# Nanobody designs against a Brevundimonas phospholipase D-like protein

The target is a phospholipase D-like domain-containing protein from Brevundimonas, possibly a single domain of it.

Target sequence: MTAQLDLAREEVLVMAFLFSNGRMVNALNRAAARGVRVRMVVSDMREGHPRVRAVQQRGVEVMTRDNLTQHSKYLVIDRRLVITGSQNFTFASQSNSENTLVIDDPRTVAAYVRNWERRAAGSRPARDRPMEQPQDAES

Starting nanobody, numbered sequentially along the chain: QVQLQESGGGLVQAGGSLRLSCAVSGITVSTYSMYWYRQAPGKQRELVAIIFRNGRLYYADSAKGRFTISRDNTKNTVYLQMDNLKPEDTAVYYCNAFNRDGNYWGQGTQVTVSS

This is the structural model for those sequences.
């Protein structure tokens, strides 16, 4: 998963539910530092989470919305590659990378991009504030 | 040895302007993404502005329309022009250089905005 992020050149779209993986944070921050535009939609329950703040502090554009479900958890790299899986980018996902799907079919990739755009259009920018009570156990 | 040295801070009245400088040695600023952060007493450090390695810019909402980040590669220096300063801009301002190879911080420069 992170190897594909290191190859990103223009854009990474992220539909994430929970960040518990420090390797993902580091890979997204490396992409941002190269100038890749990284945009992320997360659940409002994750606003202020330390790992969400960690990417915000490196210029990842984080948006949030109420009632974001667990049905769409994926990355879109350069609008040409989708990385998705049954896991929610949680600790269990980090431990079981074999459940990751990589999709390069143009029609399928376009469908994921449209889904991301629909979710982003209903979202607001996430506030950059620390959590007073961490909610890092949710999936 | 990598060194980031901020300067240009000071006391200014609200509505005033300051230009912060981050003079860099030991690395080439054009190969790093360059960041300005600030930290007010009792608060966590917050992002202010970025000039990414490829030249793309980013501003926090608190900085948009008032602050301008820039880079002078011939002087190996990054600037933060701060206009229309407000008391809530009072903080220590830090320069940071980040890429795959390194993560370097300056010592900070104090900006104090009085009403």
């Amino acid at each position: 998963m992170t190897a594909q992020l290191d190859l990103a050149r223009e854009e990474v779209l992220v539909m994430a539910f929970l960040f518990s993986n420090g390797r993902m944070v580091n890979a997204l921050n490396r992409a941002a530092a190269r100038g890749v535009r990284v945009r992320m939609v997360v659940s409002d329950m994750r606003e202020g989470h330390p790992r969400v703040r960690a990417v915000q502090q490196r210029g990842v554009e984080v948006m949030t919305r109420d009632n974001l479900t667990q049905h769409s958890k994926y990355l879109v790299i350069d609008r040409r590659l989708v990385i998705t899986g049954s896991q929610n980018f949680t600790f269990a996902s980090q431990s079981n990378s074999e459940n990751t799907l990589v999709i390069d079919d143009p029609r399928t990739v376009a469908a994921y991009v449209r889904n991301w755009e629909r979710r982003a259009a209903g979202s607001r920018p996430a506030r950059d504030r620390p959590m007073e009570q961490p909610q890092d156990a949710e999936s | 040895q990598v060194q980031l040295q901020e300067s240009g801070g000071g006391l200014v009245q609200a509505g005033g302007s300051l230009r912060l400088s981050c003079a860099v040695s030991g690395i080439t600023v054009s190969t790093y993404s360059m960041y300005w952060y600030r930290q007010a007493p009792g608060k966590q450090r917050e992002l202010v502005a970025i000039i990414f390695r490829n030249g793309r810019l980013y501003y926090a909402d608190s900085a948009k329309g008032r602050f301008t980040i820039s880079r002078d590669n011939t002087k190996n220096t990054v600037y933060l022009q701060m206009d229309n300063l407000k008391p809530e801009d009072t903080a220590v301002y830090y320069c940071n250089a980040f890429n795959r190879d390194g993560n370097y911080w300056g010592q900070g420069t104090q900006v104090t905005v009085s009403s």

All structures and binding outcomes here come from computation, and none has been measured.

## Design 1: Phe98 to Leu

Mutating the nanobody's Phe98 to Leu, in CDR3, gives a design far inferior by the score to the starting sequence, which serves as the reference. Phe98 lies against the target's Asn29, Ala33 and Arg58, whereas the Leu variant cannot be placed reliably on the target. Leucine is hydrophobic too, but it probably lacks the reach and flat face needed to cover this helical patch.

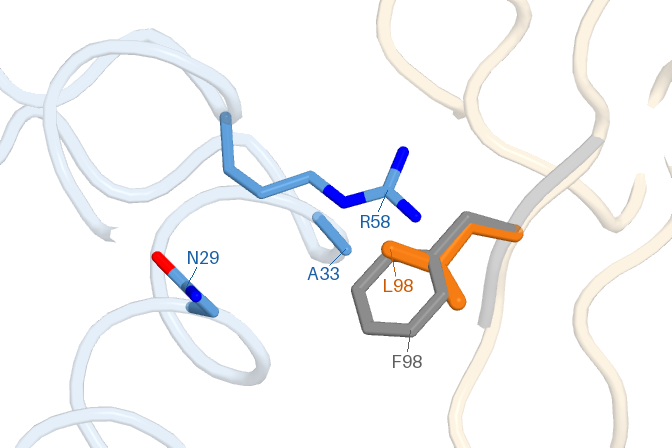
Phe98 to Leu, overlaid on the reference pose near target Asn29, Ala33 and Arg58, with the old side chain gray, the new one orange and target residues blue. The close-ups each come from a single predicted structure, whose polar contacts are dashed; the description keeps to bonds found in a majority of the models.

## Design 2: Tyr35 to Gly

With CDR1's Tyr35 changed to Gly, the design is far inferior by the score. The tyrosine rests against target Arg58, and without it no dependable binding mode emerges. Aromatic rings make good partners for arginine, so removing the side chain plausibly leaves Arg58 unsupported.

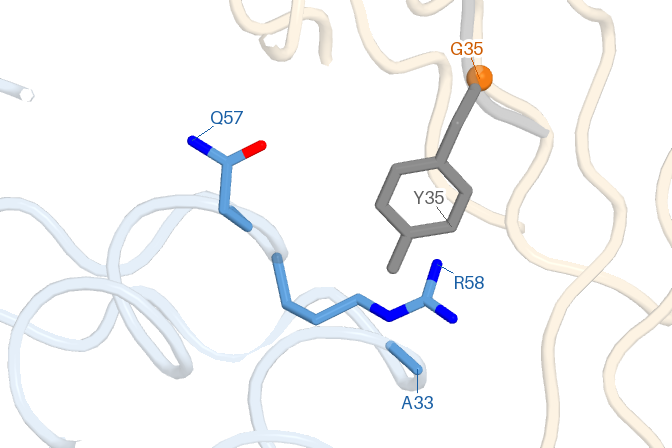
Tyr35 to Gly, overlaid on the reference pose beside target Ala33, Gln57 and Arg58.

## Design 3: Arg53 to Ile

Arg53 to Ile, in CDR2, is superior by the score and becomes the reference. The nanobody's arginine leaned on target Arg34. Isoleucine keeps that contact, adds one with target Ala33 and forms a backbone-to-backbone hydrogen bond with that alanine, which the neighboring Phe52 now also reaches. A compact, uncharged side chain may let the loop settle closer to this arginine-bearing helix.

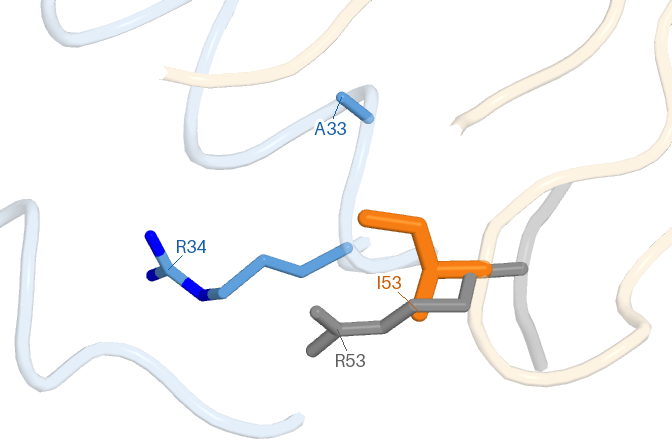
Arg53 to Ile, with target Ala33 and Arg34.

## Design 4: Asn103 to Tyr

Replacing Asn103 in CDR3 with Tyr leaves the design far inferior by the score. Asn103 hydrogen-bonds to target Arg58, while the position of the Tyr variant on the target is uncertain. The small amide probably offers a geometry that the much larger ring cannot reproduce.

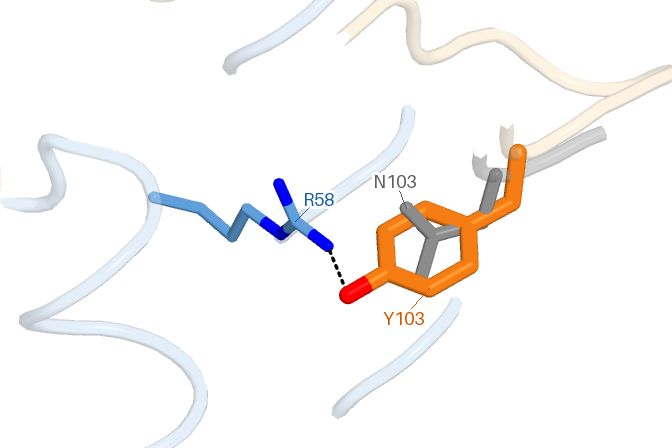
Asn103 to Tyr, next to target Arg58.

## Design 5: Ile50 to Val

Shortening CDR2's Ile50 to Val yields a design superior by the score, and it takes over as the reference with Ile53 retained. Ile50 only grazed target Arg58 and Gly59, and Val50 has no consistent contact with the target. The nanobody's Tyr58, however, gains a contact with Gly59. The benefit seems indirect, perhaps because the smaller side chain makes room for its neighbors.

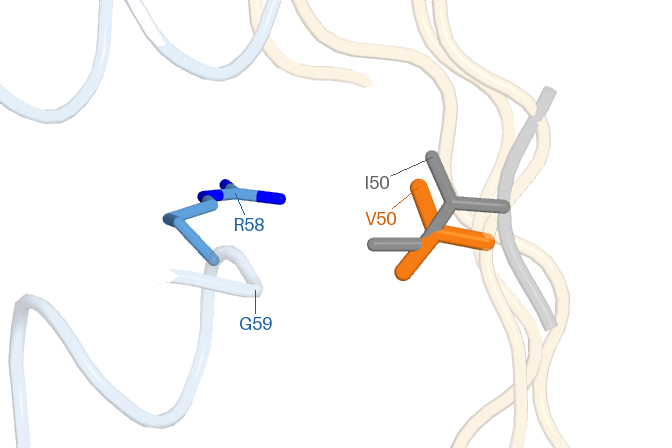
Ile50 to Val, near target Arg58 and Gly59.

## Design 6: Arg56 to Lys

The CDR2 mutation Arg56 to Lys is far inferior by the score. In the reference, Arg56 hydrogen-bonds to the backbone of target Gly35 and Val36, forms a salt bridge with Glu61, and lies along Arg37 despite their like charges. The Lys variant has no trustworthy pose. Positive charge alone is evidently insufficient, and the flat guanidinium group, with its spread of hydrogen-bond donors, is probably what matters.

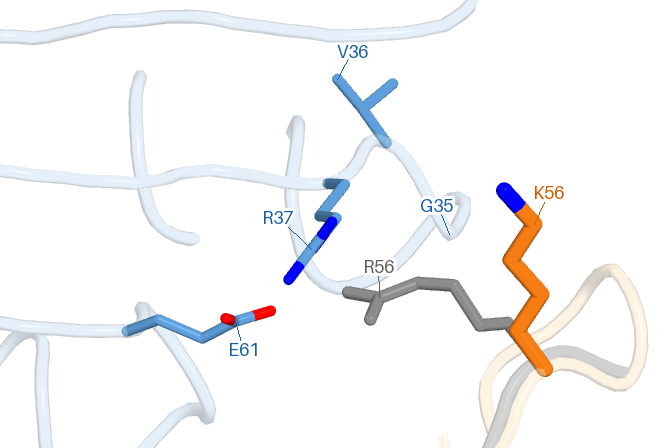
Arg56 to Lys, overlaid on the reference pose among target Gly35, Val36, Arg37 and Glu61.

## Design 7: Tyr35 to Leu, Phe52 to Met, Arg100 to Met

Together, Tyr35 to Leu, Phe52 to Met and Arg100 to Met are far inferior by the score. In the reference, Tyr35 meets target Arg58, CDR2's Phe52 covers Ala32, Ala33 and Gly35, and CDR3's Arg100 touches Arg30. The variant does not dock convincingly. Trading aromatic rings for aliphatic chains may loosen the fit, but the individual effects cannot be separated.

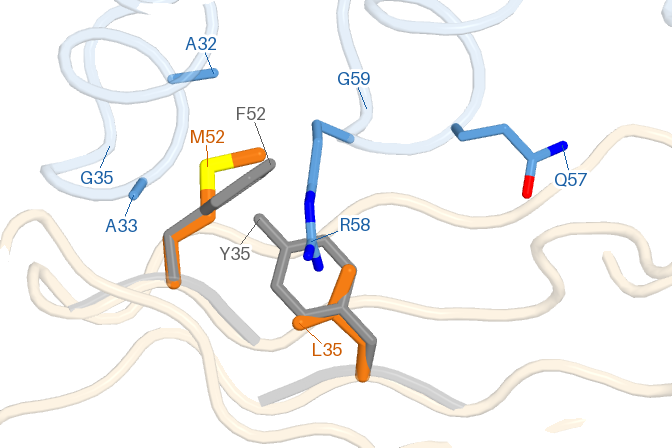
Phe52 to Met and Tyr35 to Leu, overlaid on the reference pose with target Ala32, Ala33, Gly35, Gln57, Arg58 and Gly59.

## Design 8: Ser33 to Val, Tyr35 to Arg, Arg100 to Ile

This design combines Ser33 to Val, Tyr35 to Arg and Arg100 to Ile, and by the score it is far inferior. The original residues contact target Ala33, Arg58 and Arg30, respectively, and no reliable complex is predicted after the changes. Arg35 could repel target Arg58, and valine could crowd CDR1's approach to Ala33, though neither effect is tested alone.

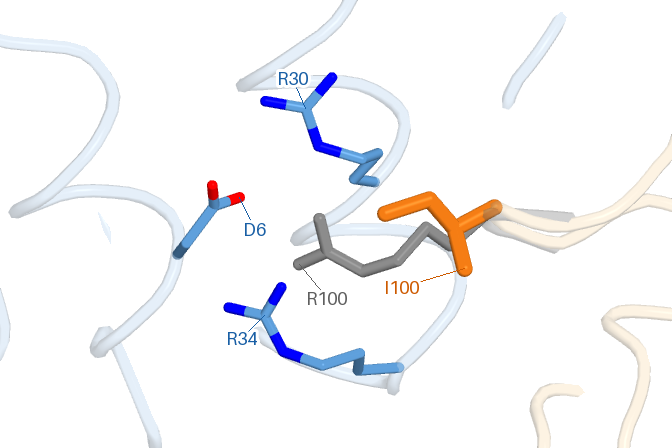
Arg100 to Ile, overlaid on the reference pose near target Asp6, Arg30 and Arg34.

## Design 9: Arg100 to Gln

On its own, Arg100 to Gln is about level with the reference by the score and is not carried forward. Arg100 lies against target Arg30, which glutamine only brushes. Either the contact contributes little, or its loss is offset by removing a positive charge next to another.

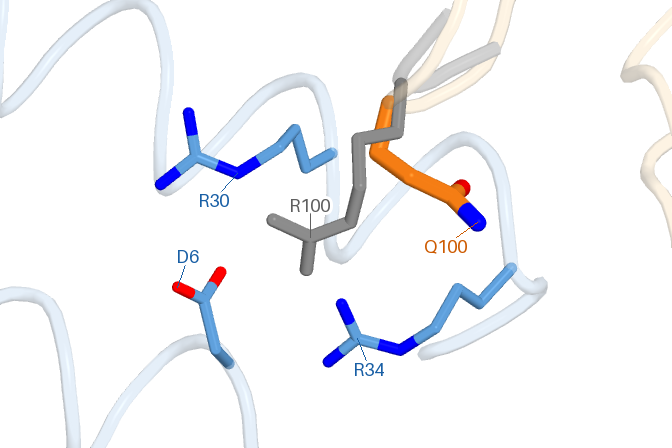
Arg100 to Gln, with target Asp6, Arg30 and Arg34.

## Design 10: Tyr35 to Arg, Asn54 to Asp, Phe98 to Tyr

A far inferior design by the score results from Tyr35 to Arg, Asn54 to Asp and Phe98 to Tyr. Tyr35 and Phe98 both border target Arg58 in the reference, and CDR2's Asn54 sits against target Gly35. The variant's placement is unresolved. It alters two positions that have already proved sensitive, so it says little about Asp54 itself.

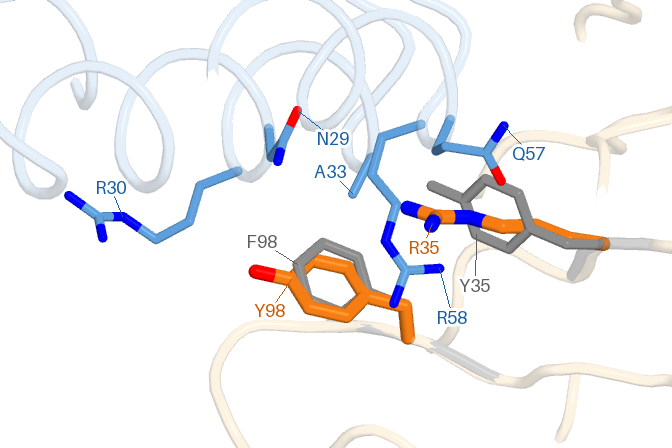
Phe98 to Tyr and Tyr35 to Arg, overlaid on the reference pose with target Asn29, Arg30, Ala33, Gln57 and Arg58.

## Design 11: Phe52 to His, Tyr58 to Glu, Asn103 to Gln

The set of Phe52 to His, Tyr58 to Glu and Asn103 to Gln proves far inferior by the score. Phe52 covers the target's Ala32, Ala33 and Gly35, CDR2's Tyr58 lies over Gly59 and Glu61, and Asn103 bonds to Arg58. No credible pose remains. A more polar ring over alanines, an acid facing Glu61 and a longer amide at Arg58 could each contribute.

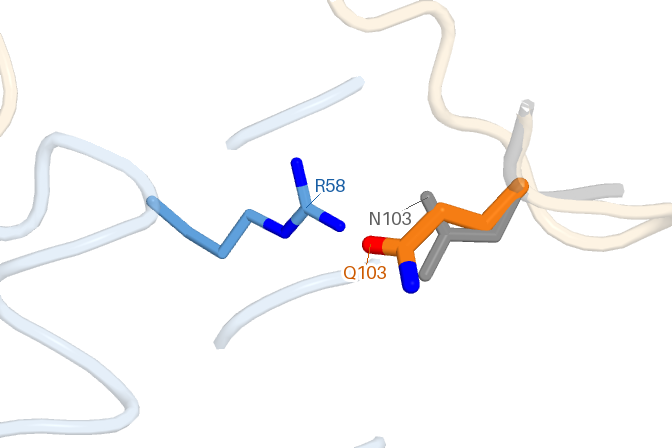
Asn103 to Gln, overlaid on the reference pose beside target Arg58.

## Design 12: Tyr35 to Leu, Arg56 to Ile, Asn103 to Asp

With Tyr35 to Leu, Arg56 to Ile and Asn103 to Asp, the design is far inferior by the score. The mutations replace the ring and the amide that meet target Arg58, along with the arginine that bonds to Gly35, Val36 and Glu61. The complex cannot be modelled with confidence. Aspartate could in principle pair with Arg58, but any such benefit is hidden in this combination.

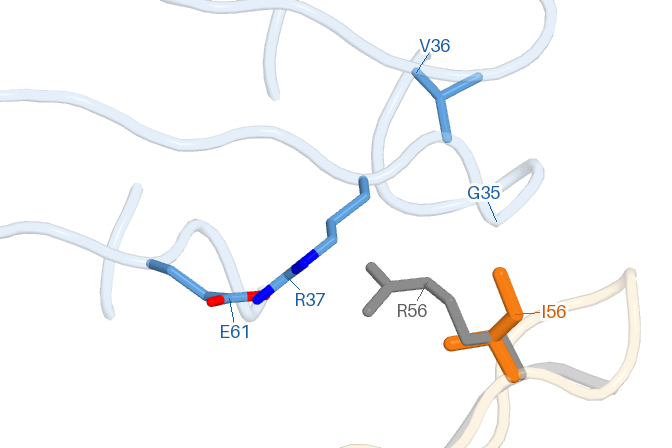
Arg56 to Ile, overlaid on the reference pose among target Gly35, Val36, Arg37 and Glu61.

## Design 13: Ile53 to Arg, Asn54 to Ser, Arg100 to Lys

Reverting Ile53 to Arg alongside Asn54 to Ser and Arg100 to Lys makes the design far inferior by the score. Arg53 loses the backbone hydrogen bond to target Ala33 and only skims Ala33 and Arg34. Ser54 has just a faint contact with target Arg34 and Gly35, as does Lys100 with Arg30. Phe52 also loses Ala33, although the nanobody's Ser33 gains a hydrogen bond to that residue's backbone. The apparent loosening of CDR2 agrees with design 3, but the reversion may not explain the whole drop.

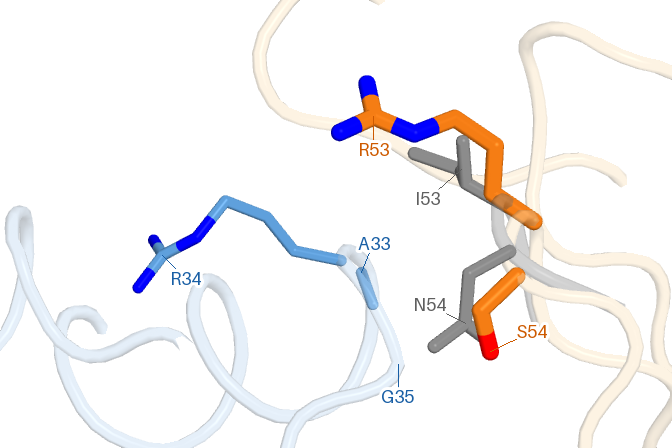
Ile53 to Arg and Asn54 to Ser, with target Ala33, Arg34 and Gly35.

## Design 14: Ser33 to Ala, Tyr58 to Phe, Arg100 to Lys

Ser33 to Ala, Tyr58 to Phe and Arg100 to Lys are jointly superior by the score, and all three enter the reference. Each keeps its predecessor's contacts: Ala33 with target Ala33, Phe58 with Gly59 and Glu61, and Lys100 with Arg30. The gains appear elsewhere, as the nanobody's Tyr35 hydrogen-bonds to the backbone of target Arg58 and Asn54 forms a backbone-to-backbone hydrogen bond with target Arg34. These conservative changes may allow closer seating, though none can be credited individually.

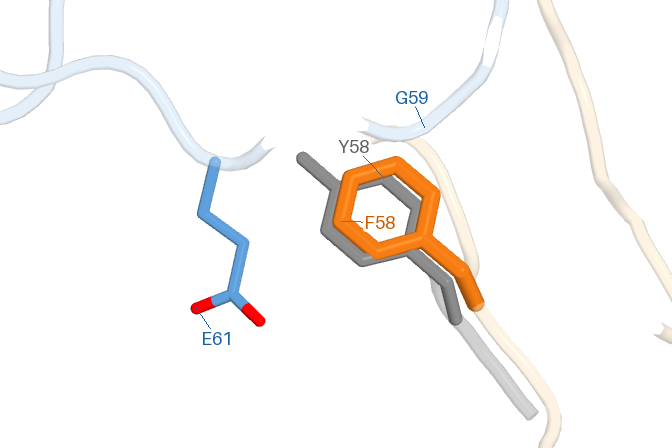
Tyr58 to Phe, beside target Gly59 and Glu61.

## Design 15: Arg56 to Phe

Swapping Arg56 for Phe is far inferior by the score, so the reference is unchanged. Here Arg56 hydrogen-bonds to the backbone of target Gly35 and lies against Arg37, and the Phe variant finds no well-supported pose. A ring could stack on Arg37 but cannot donate that hydrogen bond. Taken with the Lys result, this suggests that the position needs both a flat group and hydrogen-bond donors.

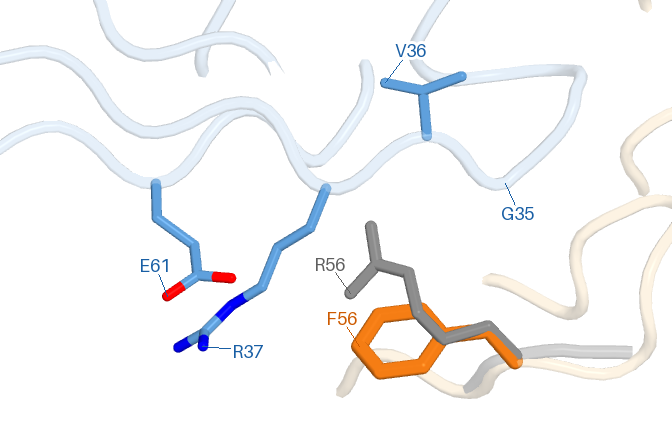
Arg56 to Phe, overlaid on the reference pose among target Gly35, Val36, Arg37 and Glu61.

## The final design

Design 14 is the best overall, far superior by the score to the start and with a confidently predicted interface. It carries Ser33 to Ala, Ile50 to Val, Arg53 to Ile, Tyr58 to Phe and Arg100 to Lys.

Final sequence: QVQLQESGGGLVQAGGSLRLSCAVSGITVSTYAMYWYRQAPGKQRELVAVIFINGRLFYADSAKGRFTISRDNTKNTVYLQMDNLKPEDTAVYYCNAFNKDGNYWGQGTQVTVSS

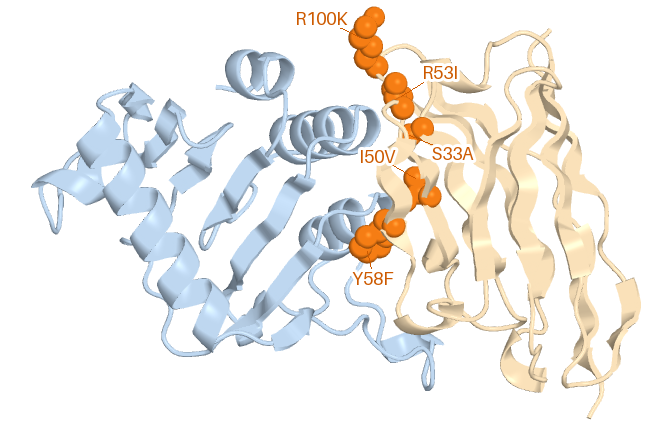
The whole final complex, with the target pale blue, the nanobody pale orange and the side chains that differ from the start as orange spheres.

## What the predictions favor

Around target Arg58, the predictions favor aromatic rings and neutral hydrogen-bonding groups: the nanobody's Tyr35, Tyr37, Asn96, Phe98 and Asn103. Framework residues Tyr37, Gln44, Arg45 and Leu47 hold the nearby target Gln57 and Arg53, but they and Asn96 are untested by mutation.

Along the target's Ala32 to Gly35 stretch, the favored binder offers nonpolar contacts from Ala33, Phe52 and Ile53, with hydrogen bonds to the target backbone from Ile53, Asn54 and Arg56. A smaller Val50 and a ring at position 58 suit the area around target Gly59. Position 100 looks more permissive, with Arg, Gln and Lys each appearing in a competitive design.

The predictions disfavor shrinking Tyr35 or Phe98, adding bulk at position 103, putting arginine at position 53, and replacing Arg56, even with lysine. The predicted gains come from modest changes that leave the partners of target Arg58 in place.